Designing a minibinder against a Ciona intestinalis SCP domain protein

A tryptophan on a β-strand marked the binding site of this SCP domain-containing protein from Ciona intestinalis. The starting design, a 78-residue minibinder, paired one of its own strands with that strand and laid a helix against the indole ring. All structures here were computed, and every effect on binding is a prediction drawn from them, not a measurement.

Target sequence: MRNRGQSLTFADQCLNAHNYYRCLHSSPRVVYDAALQRNAQRYANKLPTMDSIIPSQIGMDRDFGVGENIAWRISPFEMFTVDRAIAGWYAEGLDYNFMTPQLSERTAHFTQMIWKETHSIGCGIKTHKDETYIVVQYRGAGN

Starting binder: MIIVRATLYDAEGRFLDERIVELPDRISFRDLMRQLLEAFGVDPHDKILHMNPRSLTVSKDGRPIASIALRRVSPRRR

Predicted complex (target, then binder):
Amino acid sequence: MRNRGQSLTFADQCLNAHNYYRCLHSSPRVVYDAALQRNAQRYANKLPTMDSIIPSQIGMDRDFGVGENIAWRISPFEMFTVDRAIAGWYAEGLDYNFMTPQLSERTAHFTQMIWKETHSIGCGIKTHKDETYIVVQYRGAGN
Amino acid sequence: MIIVRATLYDAEGRFLDERIVELPDRISFRDLMRQLLEAFGVDPHDKILHMNPRSLTVSKDGRPIASIALRRVSPRRR
């Protein structure tokens, strides 16, 4: 409740956090993509109650088109922010034990965030009851 | 129906378990998470679940504590 009055938009927070971490890894800055934002927000709106998801990309060797990271938390008393979601994705890469190909799969959220060939992103957020869903879509899918 | 090889790793990246998971062609996000977590007995409470097509990372207190790597079981020949 008290954090709803932040002056920066959700989009600004999402974009700025990505570019902060990308700078640390010498990845080019990304720009915000209005079409990706609309798609990410539409998808986020469906996650709490959607009766179906198409798992066609689950476990595929590579993404075709748009990459995606989702963070989900059940938090009745605590706001789940995009900064926390992105920090969580980034934290996958801070453990050097993850440098093998198998560990690369375990760091897939991190690698998508810093993927040098990604050029634009769009972000969505939905809170439904005590659940918060954050979706980021990436043009120039990683991996 | 798609078939996925799911591999569980602990916080230190050590292999713990591996299972073949059969997923329906259509599944809700919540049911997908439930199936993957239940396959390995992972409790989602007090955690943040990070999902993309290749992995599900479970974090607590800002740190990864477990990861489930996902790979489609596909024919070898192309």

Each variant carried several swaps in the binder and was compared with the reference, the best design up to that point.

(1) The I2L/S28A/M51Q variant was predicted to bind far less tightly than the reference. No reliable pose emerged, so the cause remained unclear. In the starting design, binder M51 had hydrogen-bonded through its backbone to target I70 and H109, while the other swapped residues made little or no contact.

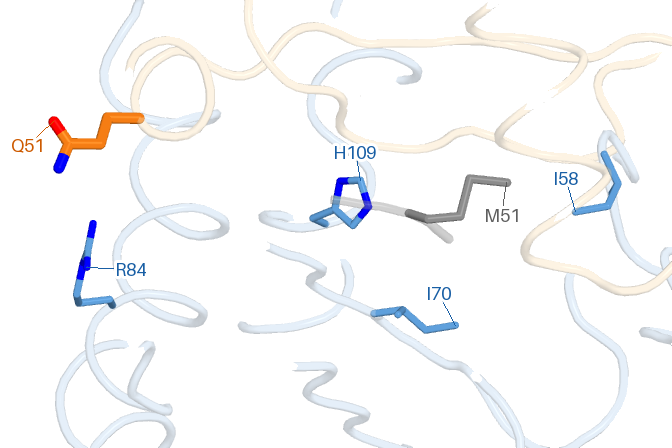
M51Q, overlaid on the earlier pose, near target I58, I70, R84 and H109, with the old side chain gray, the new one orange and target residues blue. Throughout, dashed lines are the polar contacts of just the one model drawn; the text counts only contacts that most of the models share.

(2) Carrying F29L and D46E, the modelled complex appeared less stable. In the binder's helix, F29 had packed against target L47, I70, W72 and Y133. The smaller leucine reached only L47 and I70, suggesting an underfilled hydrophobic patch. Neither acid at binder position 46 made lasting contact.

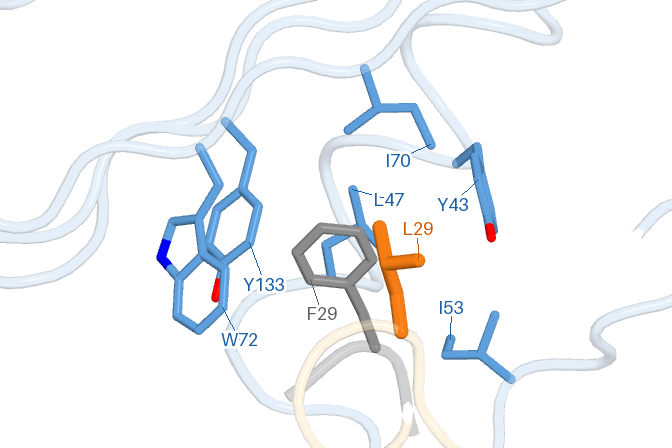
F29L among target Y43, L47, I53, I70, W72 and Y133.

(3) With F29L, K47L and L49I, the binder was predicted to bind about as tightly, and the reference stood. The pose shifted, and binder L29 now met target M50, I53 and Y133, perhaps compensating for the missing ring. Binder I49 preserved the strand pairing and packing with target W72, while position 47 remained peripheral.

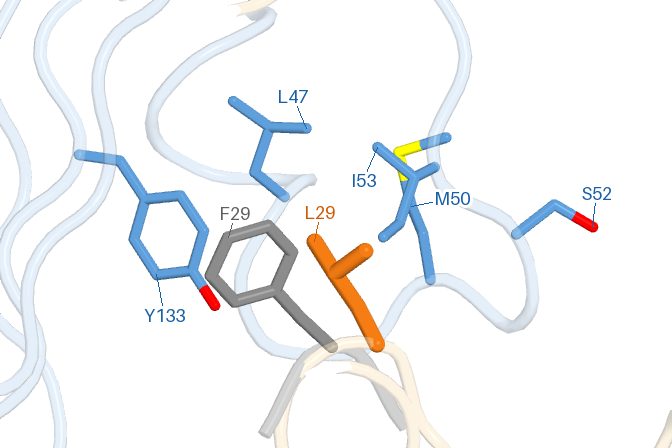
F29L, with the old binder overlaid on the new pose, near target L47, M50, I53 and Y133.

(4) Swaps L23F, D46E and T57V strengthened predicted binding, and this variant became the reference. Where binder D46 had made no lasting contact, E46 formed a salt bridge with target R73, hydrogen-bonded to I74 and S75, and packed against F77. Its extra methylene plausibly supplied the reach, although the same swap had found no partner in variant 2. Binder V57 exchanged threonine's hydrogen bond to target E92 for packing on R106 and H109, and F23 made no steady contact.

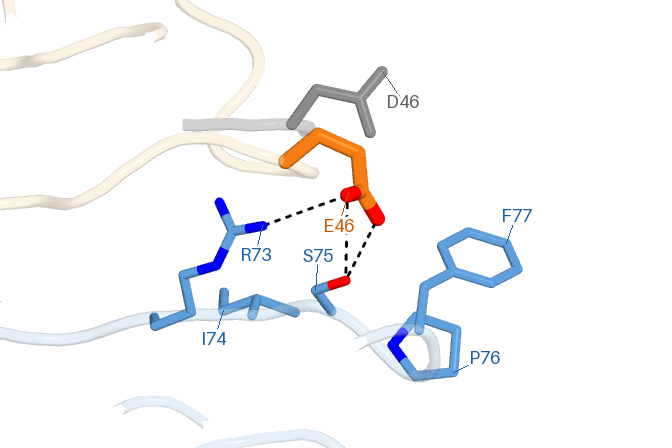
D46E beside target R73, I74, S75, P76 and F77.

(5) The S28M/E46G/R72N variant was expected to bind far less tightly. Glycine gave up the binder's E46 network, and binder N72 lost the arginine's hold on the target loop from S56 to M60. Either loss could have been costly. Binder M28 moved its packing from target M50 to T49 and D51.

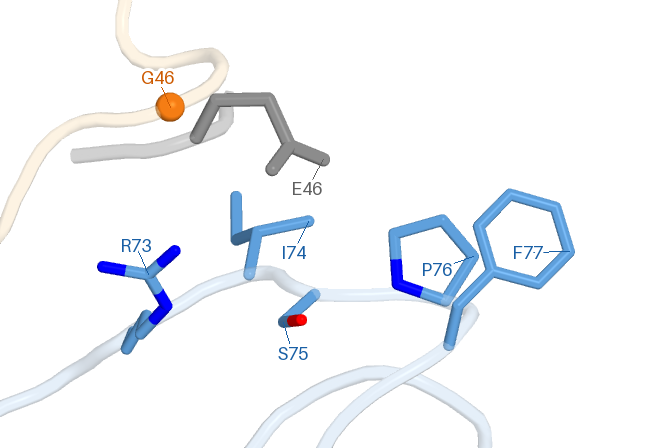
E46G beside target R73, I74, S75, P76 and F77.

(6) Carrying L32F, K47L and M51V, the computed complex appeared far less stable. The pose shifted, drawing binder F29 away from target L47, I70 and Y133. Binder positions 32 and 51 both lost their packing on target I58, and position 47 lost its backbone bond to target R73. V51 kept its backbone bonds, so the larger ring at 32 may have been the disturbance.

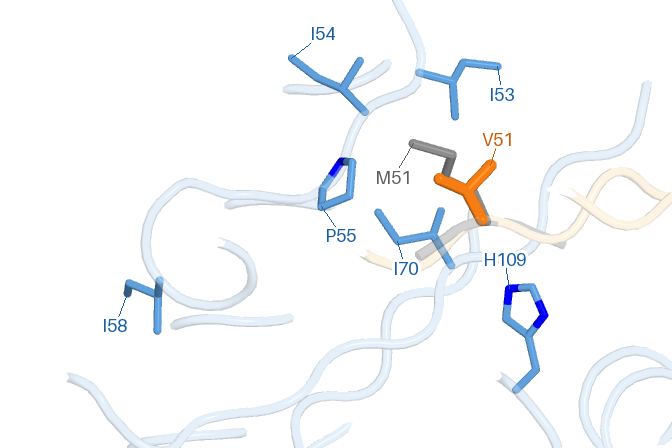
M51V near target I53, I54, P55, I58, I70 and H109.

(7) With Y9K, F29L and H50N, the binder was predicted to bind far less tightly. Binder K9 gained a salt bridge to target E105, but binder R71 lost its own. L29 again lacked the ring's contacts with target W72 and Y133. Binder N50 retained histidine's hydrogen bonds to target W89 and H109, making it a less obvious cause.

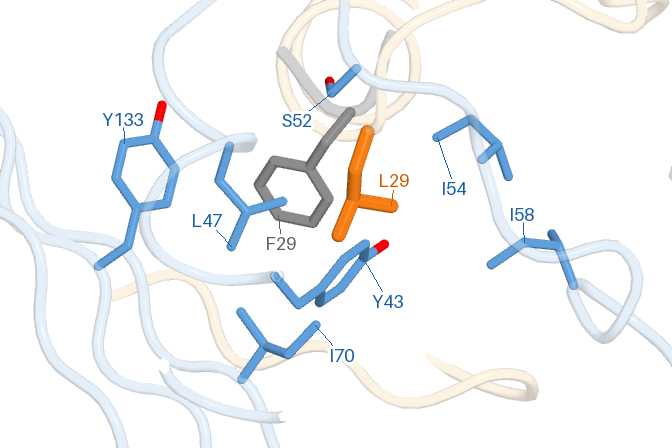
F29L among target Y43, L47, S52, I54, I58, I70 and Y133.

(8) Swaps P44E, L49M and R71Q weakened predicted binding. Binder E44 still packed on target I74, and M49 on target W72. The clearest change was at binder position 71, where neutral glutamine could not replace arginine's salt bridge to target E105.

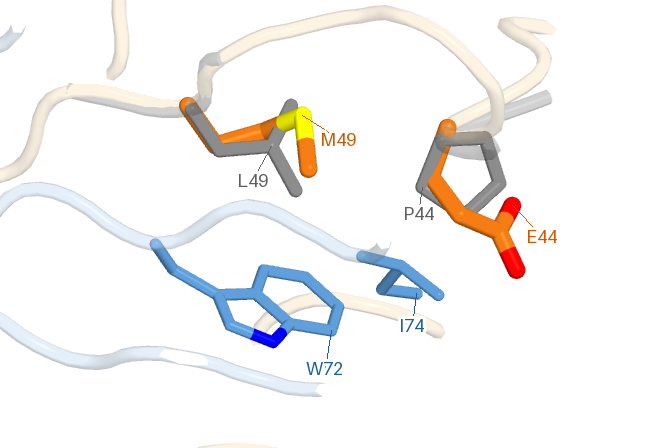
L49M and P44E beside target W72 and I74.

(9) The F29L/R54Y/G62S variant was expected to bind less tightly. Binder L29 touched only target L47 and I53. Binder R54 had lain along target M60, D61 and R62, whereas the stiffer tyrosine merely grazed that loop. Binder position 62 stayed at the margin.

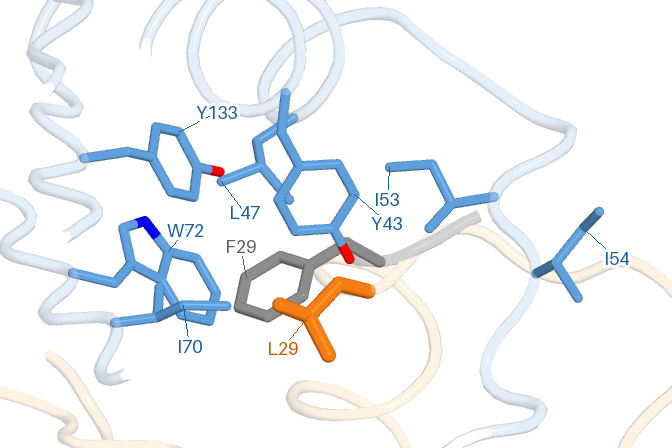
F29L among target Y43, L47, I53, I54, I70, W72 and Y133.

(10) Carrying L49I, M51V and N52A, the modelled complex appeared more stable and became the reference. All three swaps lay in the binder's pairing strand and preserved its backbone bonds to target W72, I70 and H109. V51 packed on target I70 instead of I58, and A52 rested on H109 as asparagine had. β-Branched residues favor strands and may have steadied this one, although neither L49I nor M51V had brought an improvement with its earlier partners.

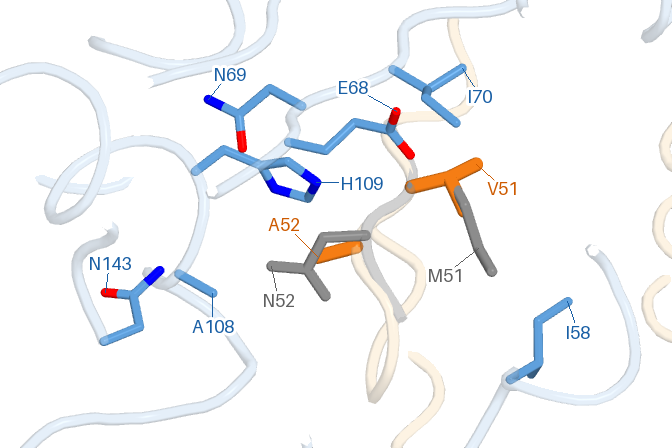
M51V and N52A near target I58, E68, N69, I70, A108, H109 and N143.

(11) With K47F, H50L and V57R, the binder was predicted to bind far less tightly. Leucine could not reproduce the hydrogen bond from binder H50 to target W89, and F47 lost the backbone bond to target R73. Binder R57 gained a salt bridge to target E92, but it left H109 and the pose shifted.

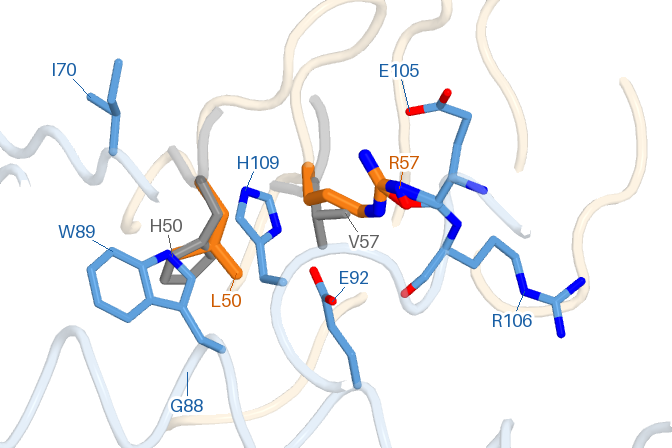
H50L and V57R near target I70, G88, W89, E92, E105, R106 and H109.

(12) Swaps I49F and A52D greatly weakened predicted binding. Local contacts did not explain this, since binder F49 still met target W72 and D52 added a hydrogen bond to target H109. Farther away, binder E46 lost its salt bridge to target R73. Added bulk or a poorly solvated charge may have strained the pairing.

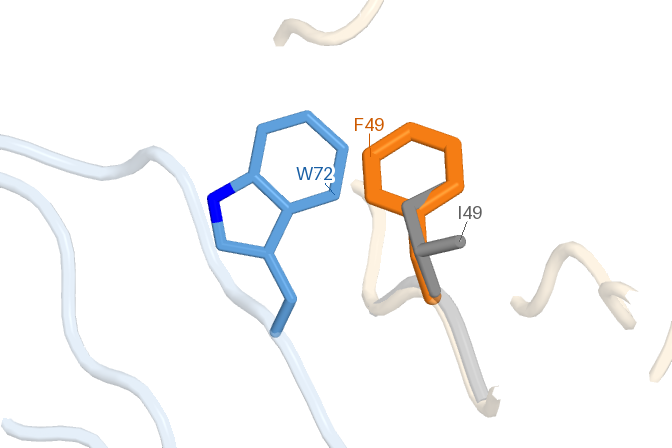
I49F against target W72.

(13) The E12Q/E46S/I49V variant was expected to bind far less tightly and yielded no dependable pose. Binder E12 had only brushed target R106. Serine removed the charge that binder E46 had offered target R73, and valine shortened the side chain lying on target W72, but their effects could not be separated.

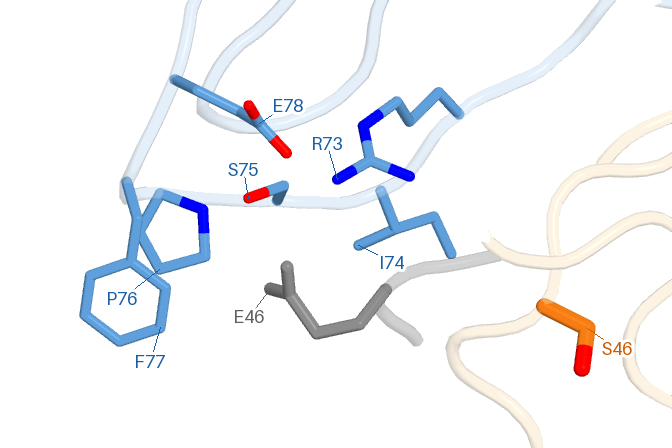
E46S, overlaid on the earlier pose, beside target R73, I74, S75, F77 and E78.

(14) Carrying M33G, H45G and K47F, the complex appeared far less stable in the prediction, and its geometry was uncertain. Binder M33, H45 and K47 had contacted target W72, I74 and R73, respectively. The glycines removed packing surface and may also have loosened the binder's helix and loop.

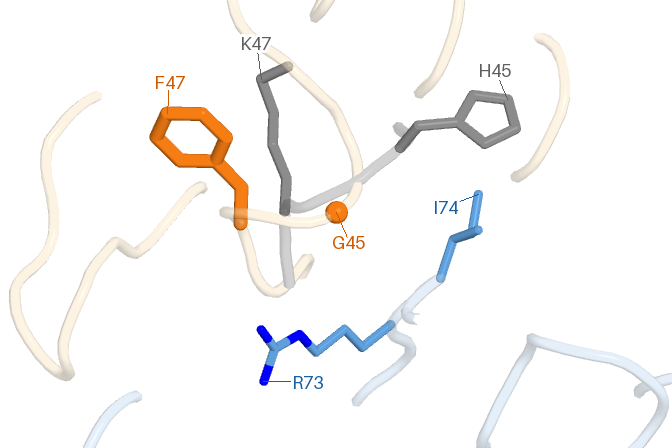
K47F and H45G near target R73 and I74.

(15) With I27G, F29M and P64T, the binder was predicted to bind less tightly. Binder G27 lost isoleucine's packing on target P55. Flexible M29 kept target L47 and reached I58 but released I70 and Y133, again suggesting a better fit for the ring. Binder position 64 remained peripheral.

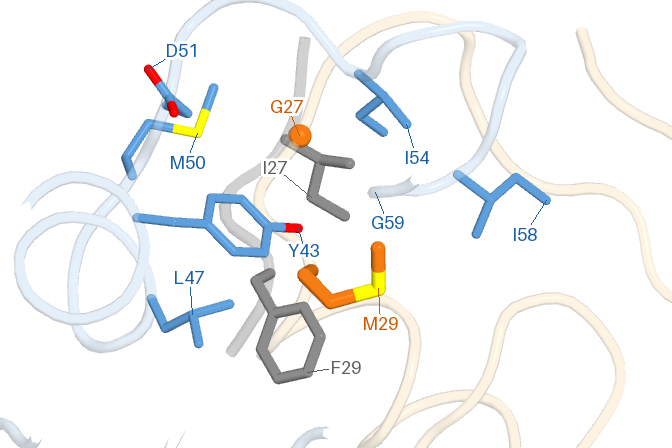
F29M and I27G near target Y43, L47, M50, D51, I54, I58 and G59.

(16) Swaps R26A and S28T weakened predicted binding. Alanine removed binder R26's hydrogen bond to the backbone of target D51 and its packing on S52. Binder T28 added packing on target M50 but lost a backbone bond to D51. Polar contacts with this target loop therefore seemed useful.

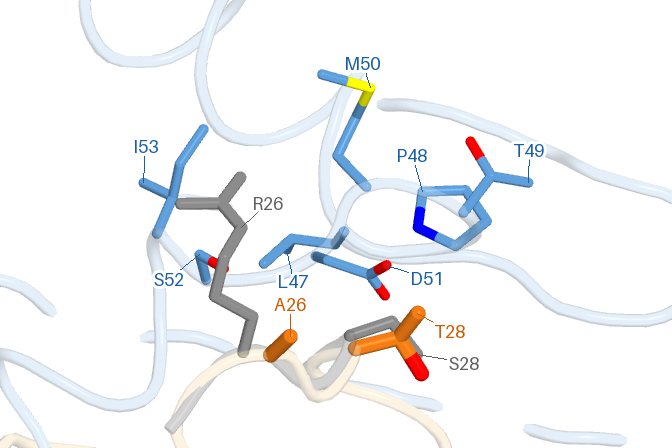
S28T and R26A along the target segment from L47 to S52 and I53.

(17) The R26K/S28P/E46L variant was expected to bind far less tightly, and no credible pose was found. Leucine could not replace binder E46's salt bridge to target R73. Proline, which lacks an amide hydrogen, may also have disrupted the backbone bond from binder position 28 to target D51.

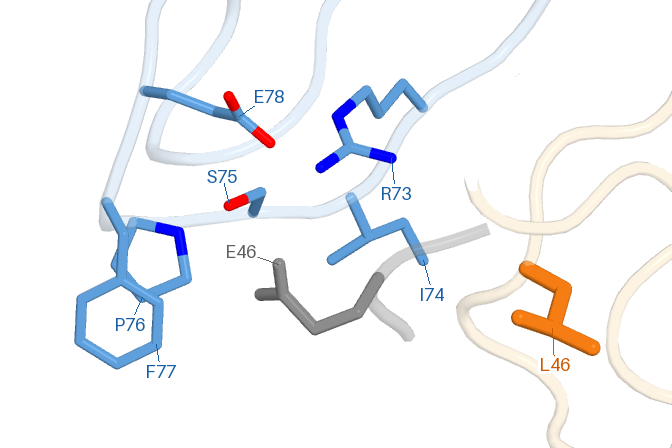
E46L, overlaid on the earlier pose, beside target R73, I74, S75, F77 and E78.

(18) Carrying R34F and H50N, the modelled complex appeared more stable and became the reference. Binder R34 had packed on target W72, and phenylalanine covered both W72 and I74, a suitable match for that nonpolar surface. Binder N50 gave up packing on target G88, kept the hydrogen bond to W89 and added a backbone bond to H109. Neither swap was tested alone, and H50N had also been part of the much poorer variant 7.

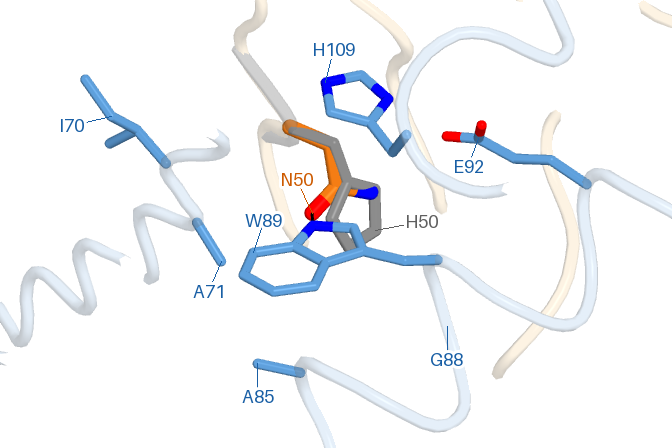
H50N near target I70, A71, A85, G88, W89, E92 and H109.

(19) With F29L, N50D and V51M, the binder was predicted to bind far less tightly. Binder D50 still hydrogen-bonded to target W89 but placed a negative charge near target E92, probably causing repulsion. Binder L29 retained only target L47, while M51 made the same backbone bonds as valine.

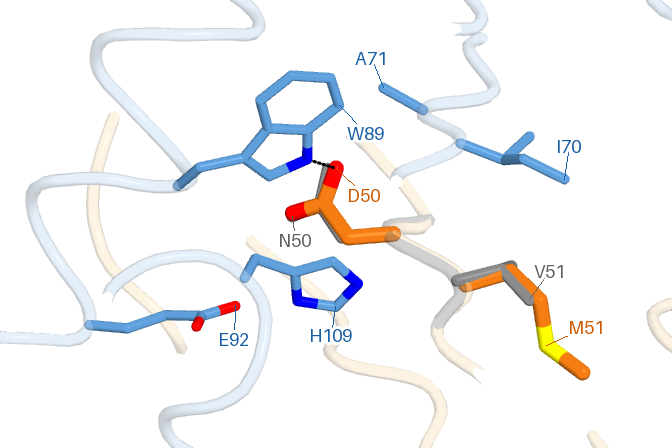
N50D and V51M near target I70, A71, W89, E92 and H109.

Variant 18 was the best design overall. It carried L23F, R34F, D46E, L49I, H50N, M51V, N52A and T57V, and was predicted to bind far more tightly than the starting design, with a confidently modelled interface.

Final binder: MIIVRATLYDAEGRFLDERIVEFPDRISFRDLMFQLLEAFGVDPHEKIINVAPRSLVVSKDGRPIASIALRRVSPRRR

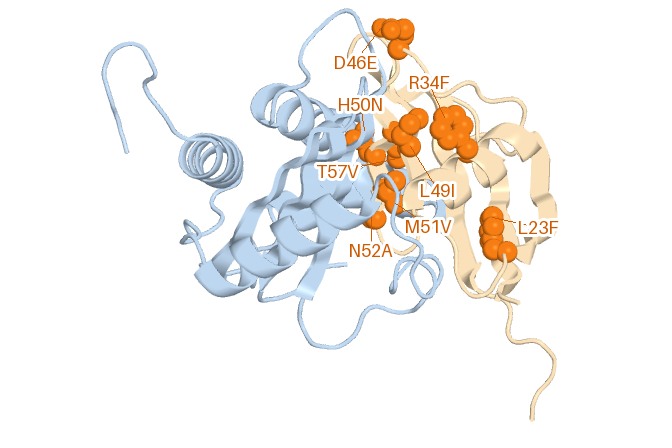
The final complex, with the target pale blue, the binder pale orange and side chains that differ from the start shown as orange spheres.

The predictions favored a binder whose strand paired with target I70 and W72 and also bonded to H109. That strand did best with compact nonpolar side chains at binder positions 49, 51 and 52, and a neutral hydrogen-bonding residue at 50 facing target W89. Hydrophobic packing flanked it, with binder F29 on target L47, I70 and Y133, M33 and F34 around target W72, and V57 on target R106 and H109. At the edges, the models favored binder E46 against target R73 and R71 against target E105, with R26, R54 and R72 holding the target's loops.

Because swaps came in groups, the warnings are inferences. The predictions argued against replacing the ring at binder position 29, which at best broke even, and against removing the charge at 46 or 71. They also disfavored an acid at 50 or 52, leucine at 50, an aromatic ring at 49, and glycine in place of side chains that packed on the target.